# Nanobody design against a winged helix-turn helix protein

The nanobody covers a largely helical surface of a winged helix-turn helix domain-containing protein from Pseudomonadota. The site takes in the amino terminus, a central helix bearing tryptophan, glycines and arginine, and a neighbouring loop. All structures and binding effects described here are computed, not measured.

Target sequence: MNTRLHLARARRAWPILVRAAARRSPLTYGELTAKMGLHWRAAGWFLGVIQRHCAASGEPRLQAFAVNKQTRRPGKGYAGKRGARAHEKELDRVRAHRWSKKAPF

Starting nanobody: EVQLVESGGGLVQPGRSLTLSCAASGFTFSNYAMGWYRQAPGKQRELVAAIAFDFGEYADSVKGRFTISRDNAKNSIYLQMNSLRPEDTALYYCARLVLGPDIRADVWGQGTQVTVSS

Predicted complex (target, then binder):
Amino acid sequence: MNTRLHLARARRAWPILVRAAARRSPLTYGELTAKMGLHWRAAGWFLGVIQRHCAASGEPRLQAFAVNKQTRRPGKGYAGKRGARAHEKELDRVRAHRWSKKAPF
Amino acid sequence: EVQLVESGGGLVQPGRSLTLSCAASGFTFSNYAMGWYRQAPGKQRELVAAIAFDFGEYADSVKGRFTISRDNAKNSIYLQMNSLRPEDTALYYCARLVLGPDIRADVWGQGTQVTVSS
Repeated sequence: MNTRLHLARARRAWPILVRAAARRSPLTYGELTAKMGLHWRAAGWFLGVIQRHCAASGEPRLQAFAVNKQTRRPGKGYAGKRGARAHEKELDRVRAHRWSKKAPF
Repeated sequence: EVQLVESGGGLVQPGRSLTLSCAASGFTFSNYAMGWYRQAPGKQRELVAAIAFDFGEYADSVKGRFTISRDNAKNSIYLQMNSLRPEDTALYYCARLVLGPDIRADVWGQGTQVTVSS
């Protein structure tokens, strides 16, 4: 198992998601991974790193800005509530938060 | 109190299947990566499967035969073990994972024994 690779990918994904939040425009898992030169299946593990960090730091769930293409909602691995209203509330919290441009991990 | 409780171990014949379960309590389960380790007699404990978000990763020795899954609503992870071999005989542990430069476990279950024998 290649934890160093997943950590490096999470660091690369962080500023992409921060930018998506600033633009108020969630990315699909495919769009996020395409910006990184990766297959869409790569998203789950590095989003798990981001998800754990945000929970530990008490910050909003930055990973809420990565969504399934069809539903425009987070997938099954998302730790927050997946309903549309709950997701929109979390998107608002992420947008209102002041983010470091560099991953803090 | 943070707890992980494994179940589903047993004695099975080679080629058969077994499903292990792990119930978690005392922490916000959905925020954590989780894993299955095993320890065979005389060997070091090894990570055989890990799940972050909803994607599993596997040790080469079990890839294609074992599947890790999670159900956040039930605070549980599972290990589906197919095509079992005698070398899969081990004490299997559920673990809560810390995803740093190296993967580490910070919480362990008590373990459930899997024995694969003719």

Residues are numbered sequentially along each chain, not by an antibody scheme. Initially, the binder's CDR1 loop meets target Gln51, Arg52, Ala55 and Ala79. CDR2 gathers around target Gly44 and Trp45, and CDR3 reaches target Thr3, Leu7, Trp45 and Val49. Every substitution is in the binder, and each mutant is compared with its parent, the best design so far.

1. Changing asparagine 31 to serine gives a mutant that ranks far higher. Asn31 rests against target Ala55, whereas Ser31 hydrogen-bonds to target Arg52. A short polar side chain that engages a nearby arginine appears to suit this position. The mutant becomes the parent.

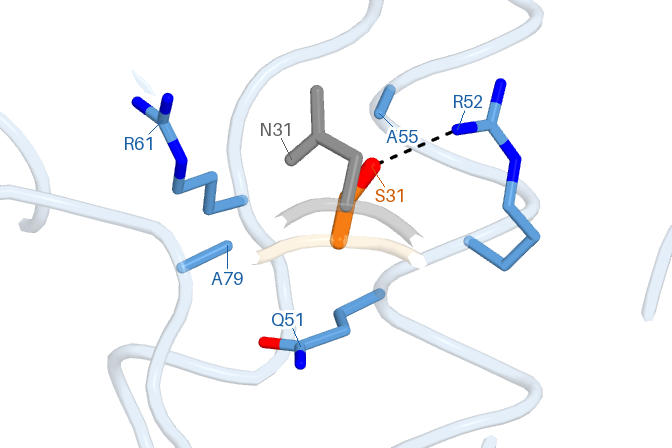
Asparagine 31 (gray) to serine (orange), with target residues including Arg52 and Ala55 in blue. In every panel, a dashed line is a polar contact in that particular model; a bond that most other predictions lack is treated as absent in the text.

2. Phenylalanine 53 to serine, with alanine 59 to leucine, greatly underperforms in silico. Phe53 lies across target Gly44, Leu47, Gly48, Gln51, Gly77 and Tyr78, while Ala59 only grazes target Met1. Glycines leave backbone exposed for a flat ring to cover, so losing the ring is a plausible cause, although it is not tested alone and the mutant cannot be placed reliably.

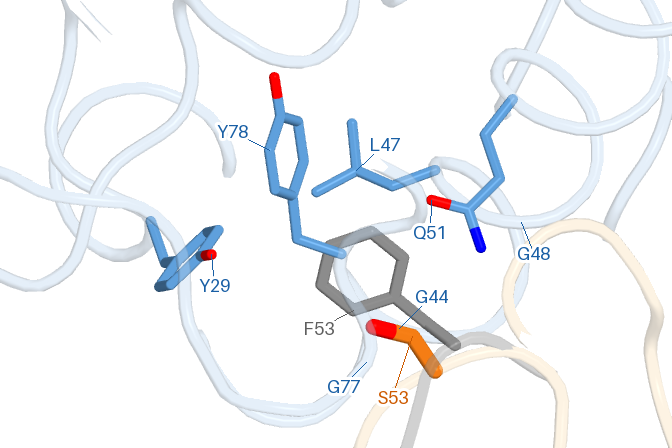
Phenylalanine 53 to serine, near target Gly44, Gly48, Gln51 and Tyr78.

3. Glycine 100 to alanine is predicted to bind more weakly. The added methyl group turns a marginal contact with target Leu7 into packing, but binder Tyr32 loses its hydrogen bond to target Arg52, and binder Asp102 its salt bridge with target Arg4. Glycine may permit a loop shape that seats the whole binder better.

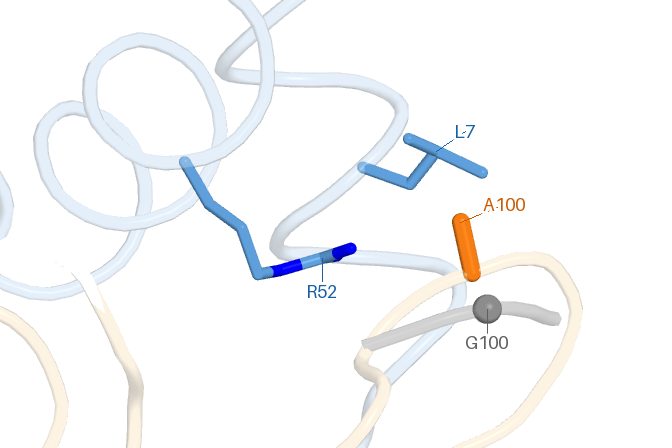
Glycine 100 to alanine, with target Leu7 and Arg52.

4. With isoleucine 51 to proline and alanine 52 to valine, the mutant ranks far lower. In the parent, Ala52 sits against target Trp45 and Ile51 skims it. No dependable complex emerges for the mutant. Proline could distort the strand, or valine could crowd the tryptophan.

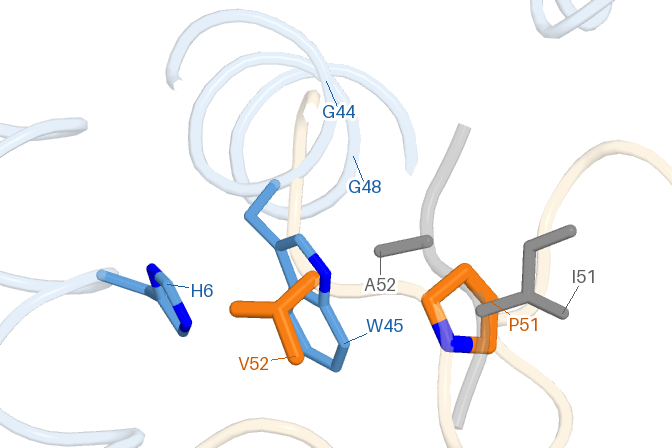
Isoleucine 51 to proline and alanine 52 to valine, overlaid on the parent's pose near target Trp45.

5. Phenylalanine 55 to serine, glycine 56 to alanine and isoleucine 103 to tyrosine together underperform badly in silico. Ser55 hydrogen-bonds to the backbone of target Gly44 but gives up the ring's contacts with target Trp40 and Arg41. Position 56 stays peripheral, and Tyr103 trades a backbone hydrogen bond to target Thr3 for packing against target Met1, Thr3 and Trp45. Binder Tyr32, Ala50 and Asp54 also lose contacts, suggesting a wider disturbance.

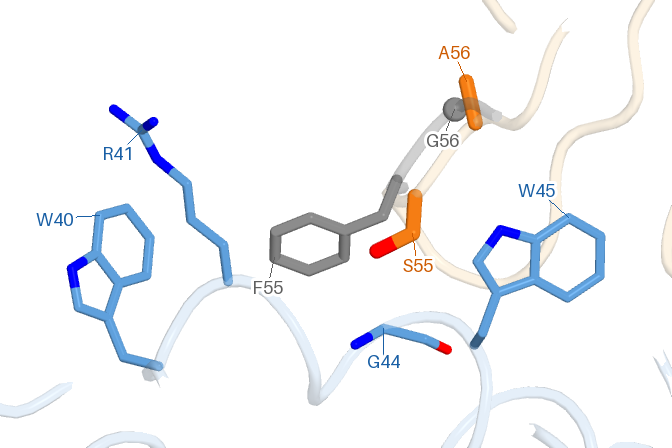
Phenylalanine 55 to serine and glycine 56 to alanine, with target Trp40, Arg41, Gly44 and Trp45.

6. A mutant combining alanine 50 to leucine, aspartate 54 to tryptophan and glutamate 57 to glutamine is predicted to bind much more weakly. The parent's Ala50 and Glu57 both touch target Met1 and Trp45, Glu57 hydrogen-bonds to target His6, and Asp54 meets target Gly77. Added bulk or lost charge could be responsible, but the mutant's geometry is too uncertain to tell.

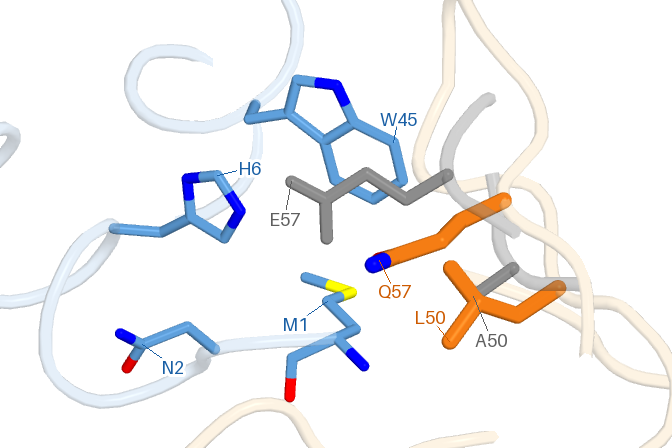
Alanine 50 to leucine and glutamate 57 to glutamine, beside target Met1, His6 and Trp45.

7. Alanine 52 to tyrosine, phenylalanine 55 to asparagine and leucine 99 to tryptophan rank far lower as a set. All three parent residues contact target Trp45. Two new large rings may overfill the space around it, though there is no trustworthy model to confirm this.

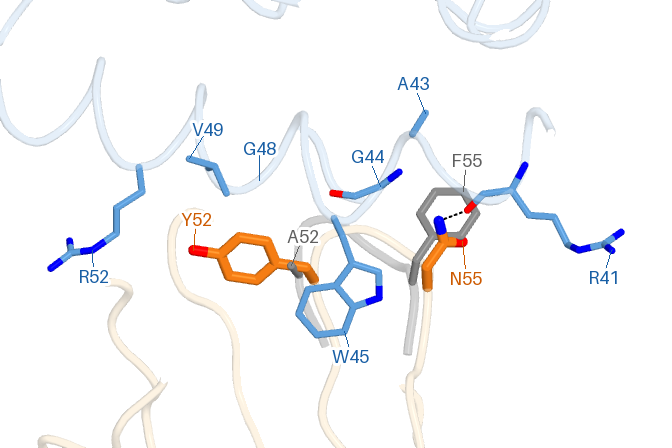
Alanine 52 to tyrosine and phenylalanine 55 to asparagine, near target Arg41, Gly44 and Trp45.

8. Pairing serine 31 to tryptophan with proline 101 to tyrosine severely underperforms in silico. It removes the hydroxyl that bonds to target Arg52 and a proline lying loosely beside target Thr3, Arg4 and Leu7. The mutant has no well-defined placement, and either bulky replacement might be at fault.

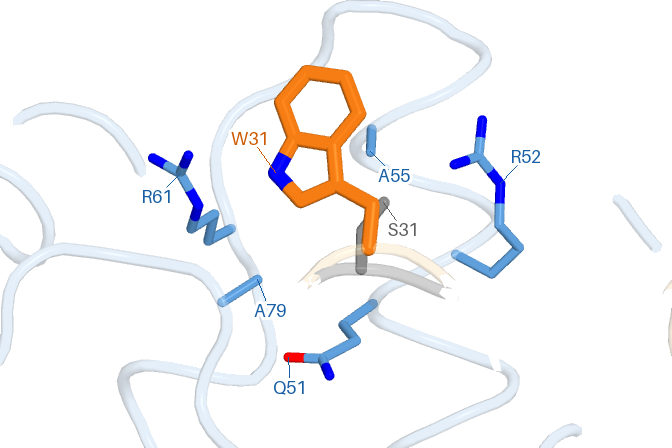
Serine 31 to tryptophan, overlaid on the parent's pose near target Gln51, Arg52 and Ala55.

9. Leucine 99 to methionine, glycine 100 to methionine and aspartate 102 to glutamine produce a mutant that ranks lower. Met99 keeps target Trp45 and Val49 but loses Thr3, Met100 reaches target Leu7 and Phe105, and neutral Gln102 forfeits the salt bridge with target Arg4. As in mutant 3, extra packing at position 100 comes without an overall gain.

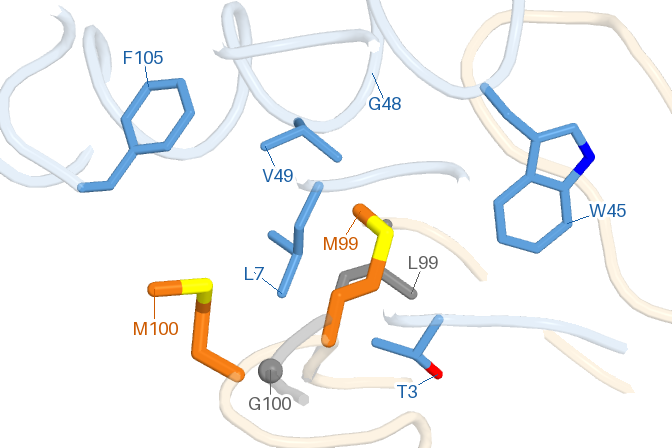
Leucine 99 and glycine 100 each to methionine, with target Leu7, Trp45, Val49 and Phe105.

10. With serine 30 to glycine and aspartate 54 to isoleucine, the nanobody is predicted to bind more tightly. Gly30 keeps the backbone hydrogen bond to target Gln51 but releases target Ala79. Ile54 leaves target Gly77 to lie against target Tyr29 and Gly44, and the backbones of binder residues 54 and 55 both bond to that of Gly44. This pairing may outweigh contacts lost at target Trp45 and Thr3, though neither substitution can be credited alone. Both are carried forward.

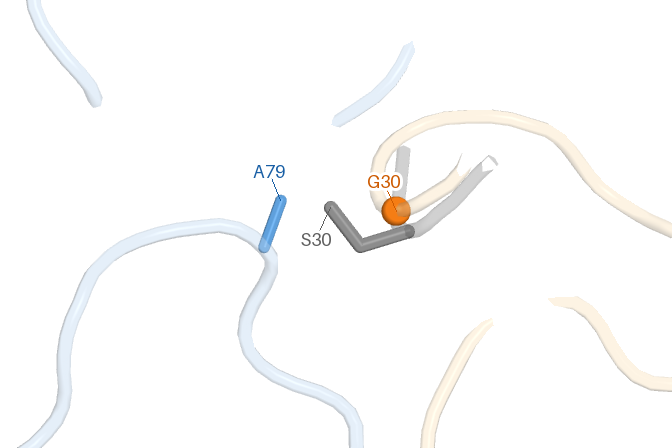
Serine 30 to glycine, beside target Ala79.

11. Glycine 30 to leucine, serine 31 to aspartate and tyrosine 58 to isoleucine together rank far lower. The parent's Gly30 and Ser31 hydrogen-bond to target Gln51 and Arg52 respectively, while Tyr58 brushes target Met1. Without a reliable mutant complex, the cause remains open.

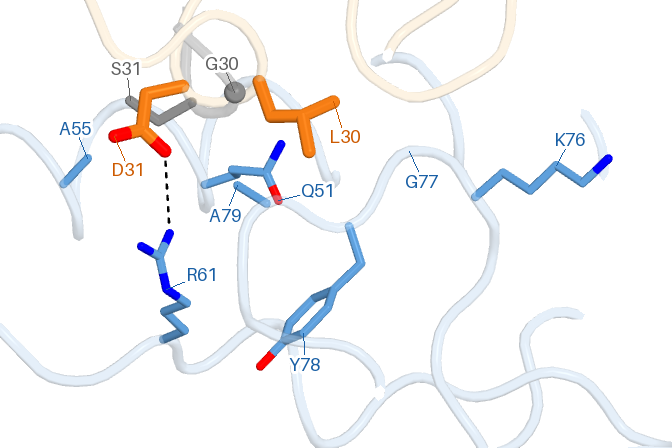
Glycine 30 to leucine and serine 31 to aspartate, near target Gln51, Arg61 and Ala79.

12. Much weaker binding is predicted for tyrosine 32 to methionine, glycine 56 to glutamate and leucine 99 to isoleucine. Methionine cannot reproduce Tyr32's hydroxyl bond to target Arg52, and the other substitutions bring a charge and different branching close to target Trp45. Any could contribute, and the mutant's position on the target is unresolved.

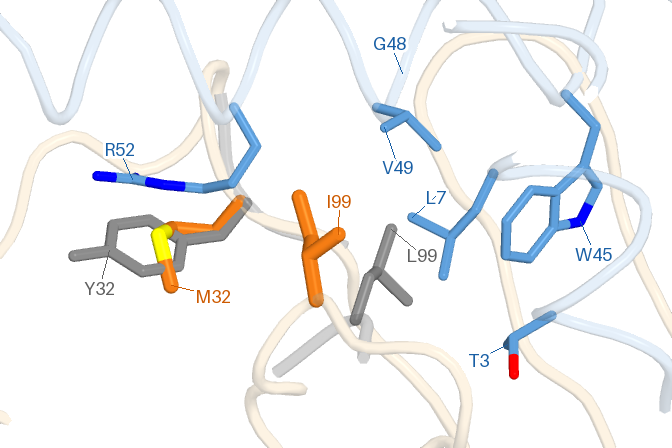
Tyrosine 32 to methionine and leucine 99 to isoleucine, overlaid on the parent's pose near target Trp45 and Arg52.

13. Combining isoleucine 54 to aspartate, phenylalanine 55 to alanine and aspartate 102 to lysine outperforms the parent in silico. Ala55 fits against target Gly44 and Trp45, bonding to the latter through its backbone, and binder Ala50 regains contact with Trp45. Against this, the backbone pairing with target Gly44, the packing against target Tyr29, Trp40 and Arg41, and the salt bridge with target Arg4 disappear. A closer fit around the tryptophan may compensate, but the contacts explain the gain only partly. All three substitutions pass into the parent.

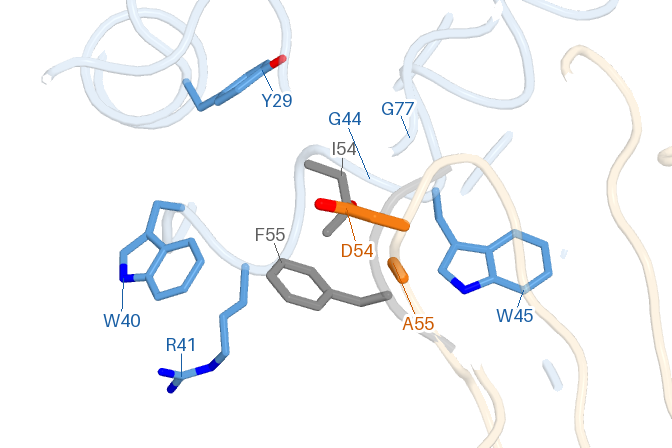
Isoleucine 54 to aspartate and phenylalanine 55 to alanine, with target Tyr29, Trp40, Gly44 and Trp45.

14. Serine 31 to alanine, leucine 99 to glutamate and isoleucine 103 to threonine yield a mutant that ranks far lower. Glu99 leaves target Trp45 for Val49 and a salt bridge with target Arg52, which loses its hydrogen bonds to binder residues 31 and 32. Thr103 exchanges packing against target Met1 and Thr3 for a backbone hydrogen bond to Thr3. The new polar contacts seem a poor trade for those displaced.

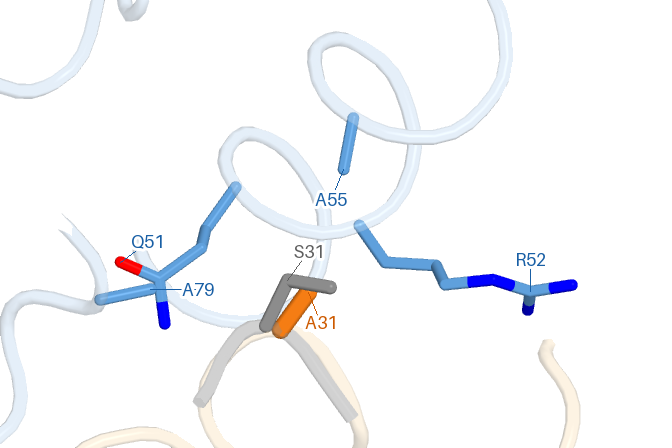
Serine 31 to alanine, with target Gln51, Arg52, Ala55 and Ala79.

15. Serine 31 to aspartate alone ranks about level with the parent. Asp31 gives up target Gln51 and Arg52, instead touching target Ala55 and forming a salt bridge with target Arg61. One arginine partner apparently substitutes for another, which suggests that aspartate alone does not account for mutant 11. The parent keeps serine.

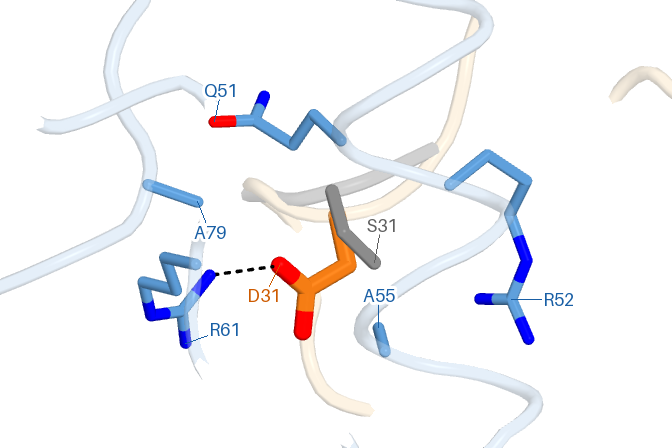
Serine 31 to aspartate, near target Arg52, Ala55 and Arg61.

16. Isoleucine 51 to phenylalanine, with glycine 100 to glutamine, underperforms by a wide margin in silico. Phe51 finds no consistent partner, and Gln100 reaches target Leu7 and Phe105 but lacks glycine's backbone bond to target Thr3. Binder residues 54 and 55 regain backbone pairing with target Gly44, while packing is lost between binder Ala55 and target Trp45, and between binder Ile103 and target Met1. Either substitution could drive this rearrangement.

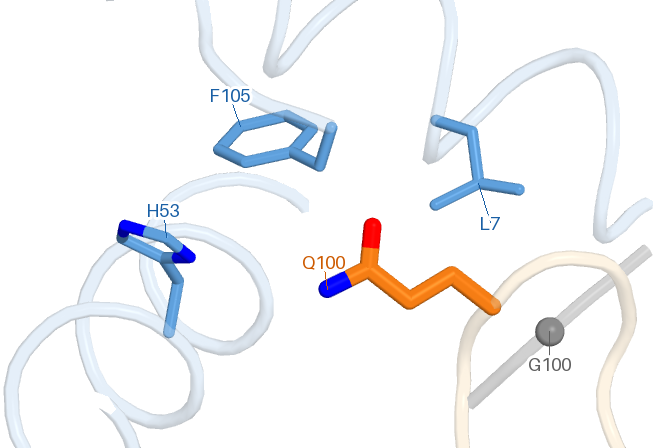
Glycine 100 to glutamine, with target Leu7, His53 and Phe105.

Mutant 13 is the best design overall, ranking far higher than the starting nanobody with a confidently modelled interface. It carries serine 30 to glycine, asparagine 31 to serine, phenylalanine 55 to alanine and aspartate 102 to lysine, with position 54 back to aspartate.

Final nanobody: EVQLVESGGGLVQPGRSLTLSCAASGFTFGSYAMGWYRQAPGKQRELVAAIAFDAGEYADSVKGRFTISRDNAKNSIYLQMNSLRPEDTALYYCARLVLGPKIRADVWGQGTQVTVSS

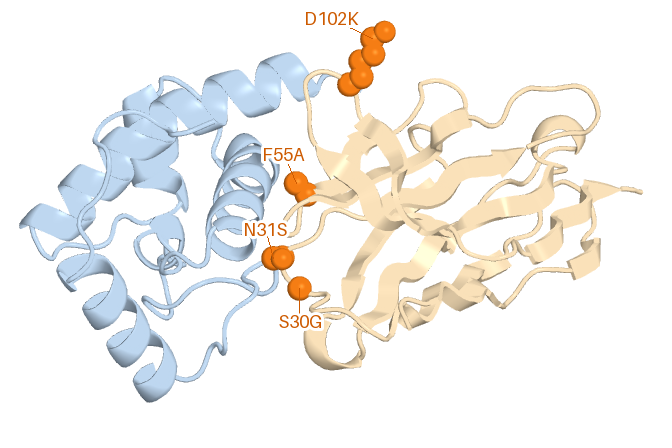
The final complex, with the target pale blue, the binder pale orange and side chains that differ from the start as orange spheres.

The predictions favor a binder that surrounds target Trp45 with small or aliphatic side chains (Ala50, Ala52, Ala55 and Leu99) and lays aromatic Phe53 over the neighbouring glycine-rich patch. Polar contacts flank this core: serine or aspartate at position 31 engages a target arginine, Tyr32 bonds to target Arg52, and Glu57 bonds to target His6. Flexible Gly100 and hydrophobic Ile103 meet the target's amino-terminal segment, while the salt bridge from position 102 appears dispensable.

The predictions disfavor enlarging Gly100, crowding target Trp45, removing the Phe53 ring or disturbing Tyr32's hydrogen bond. Only positions 31 and 100 are tested singly, so the other preferences remain inferences from combined substitutions.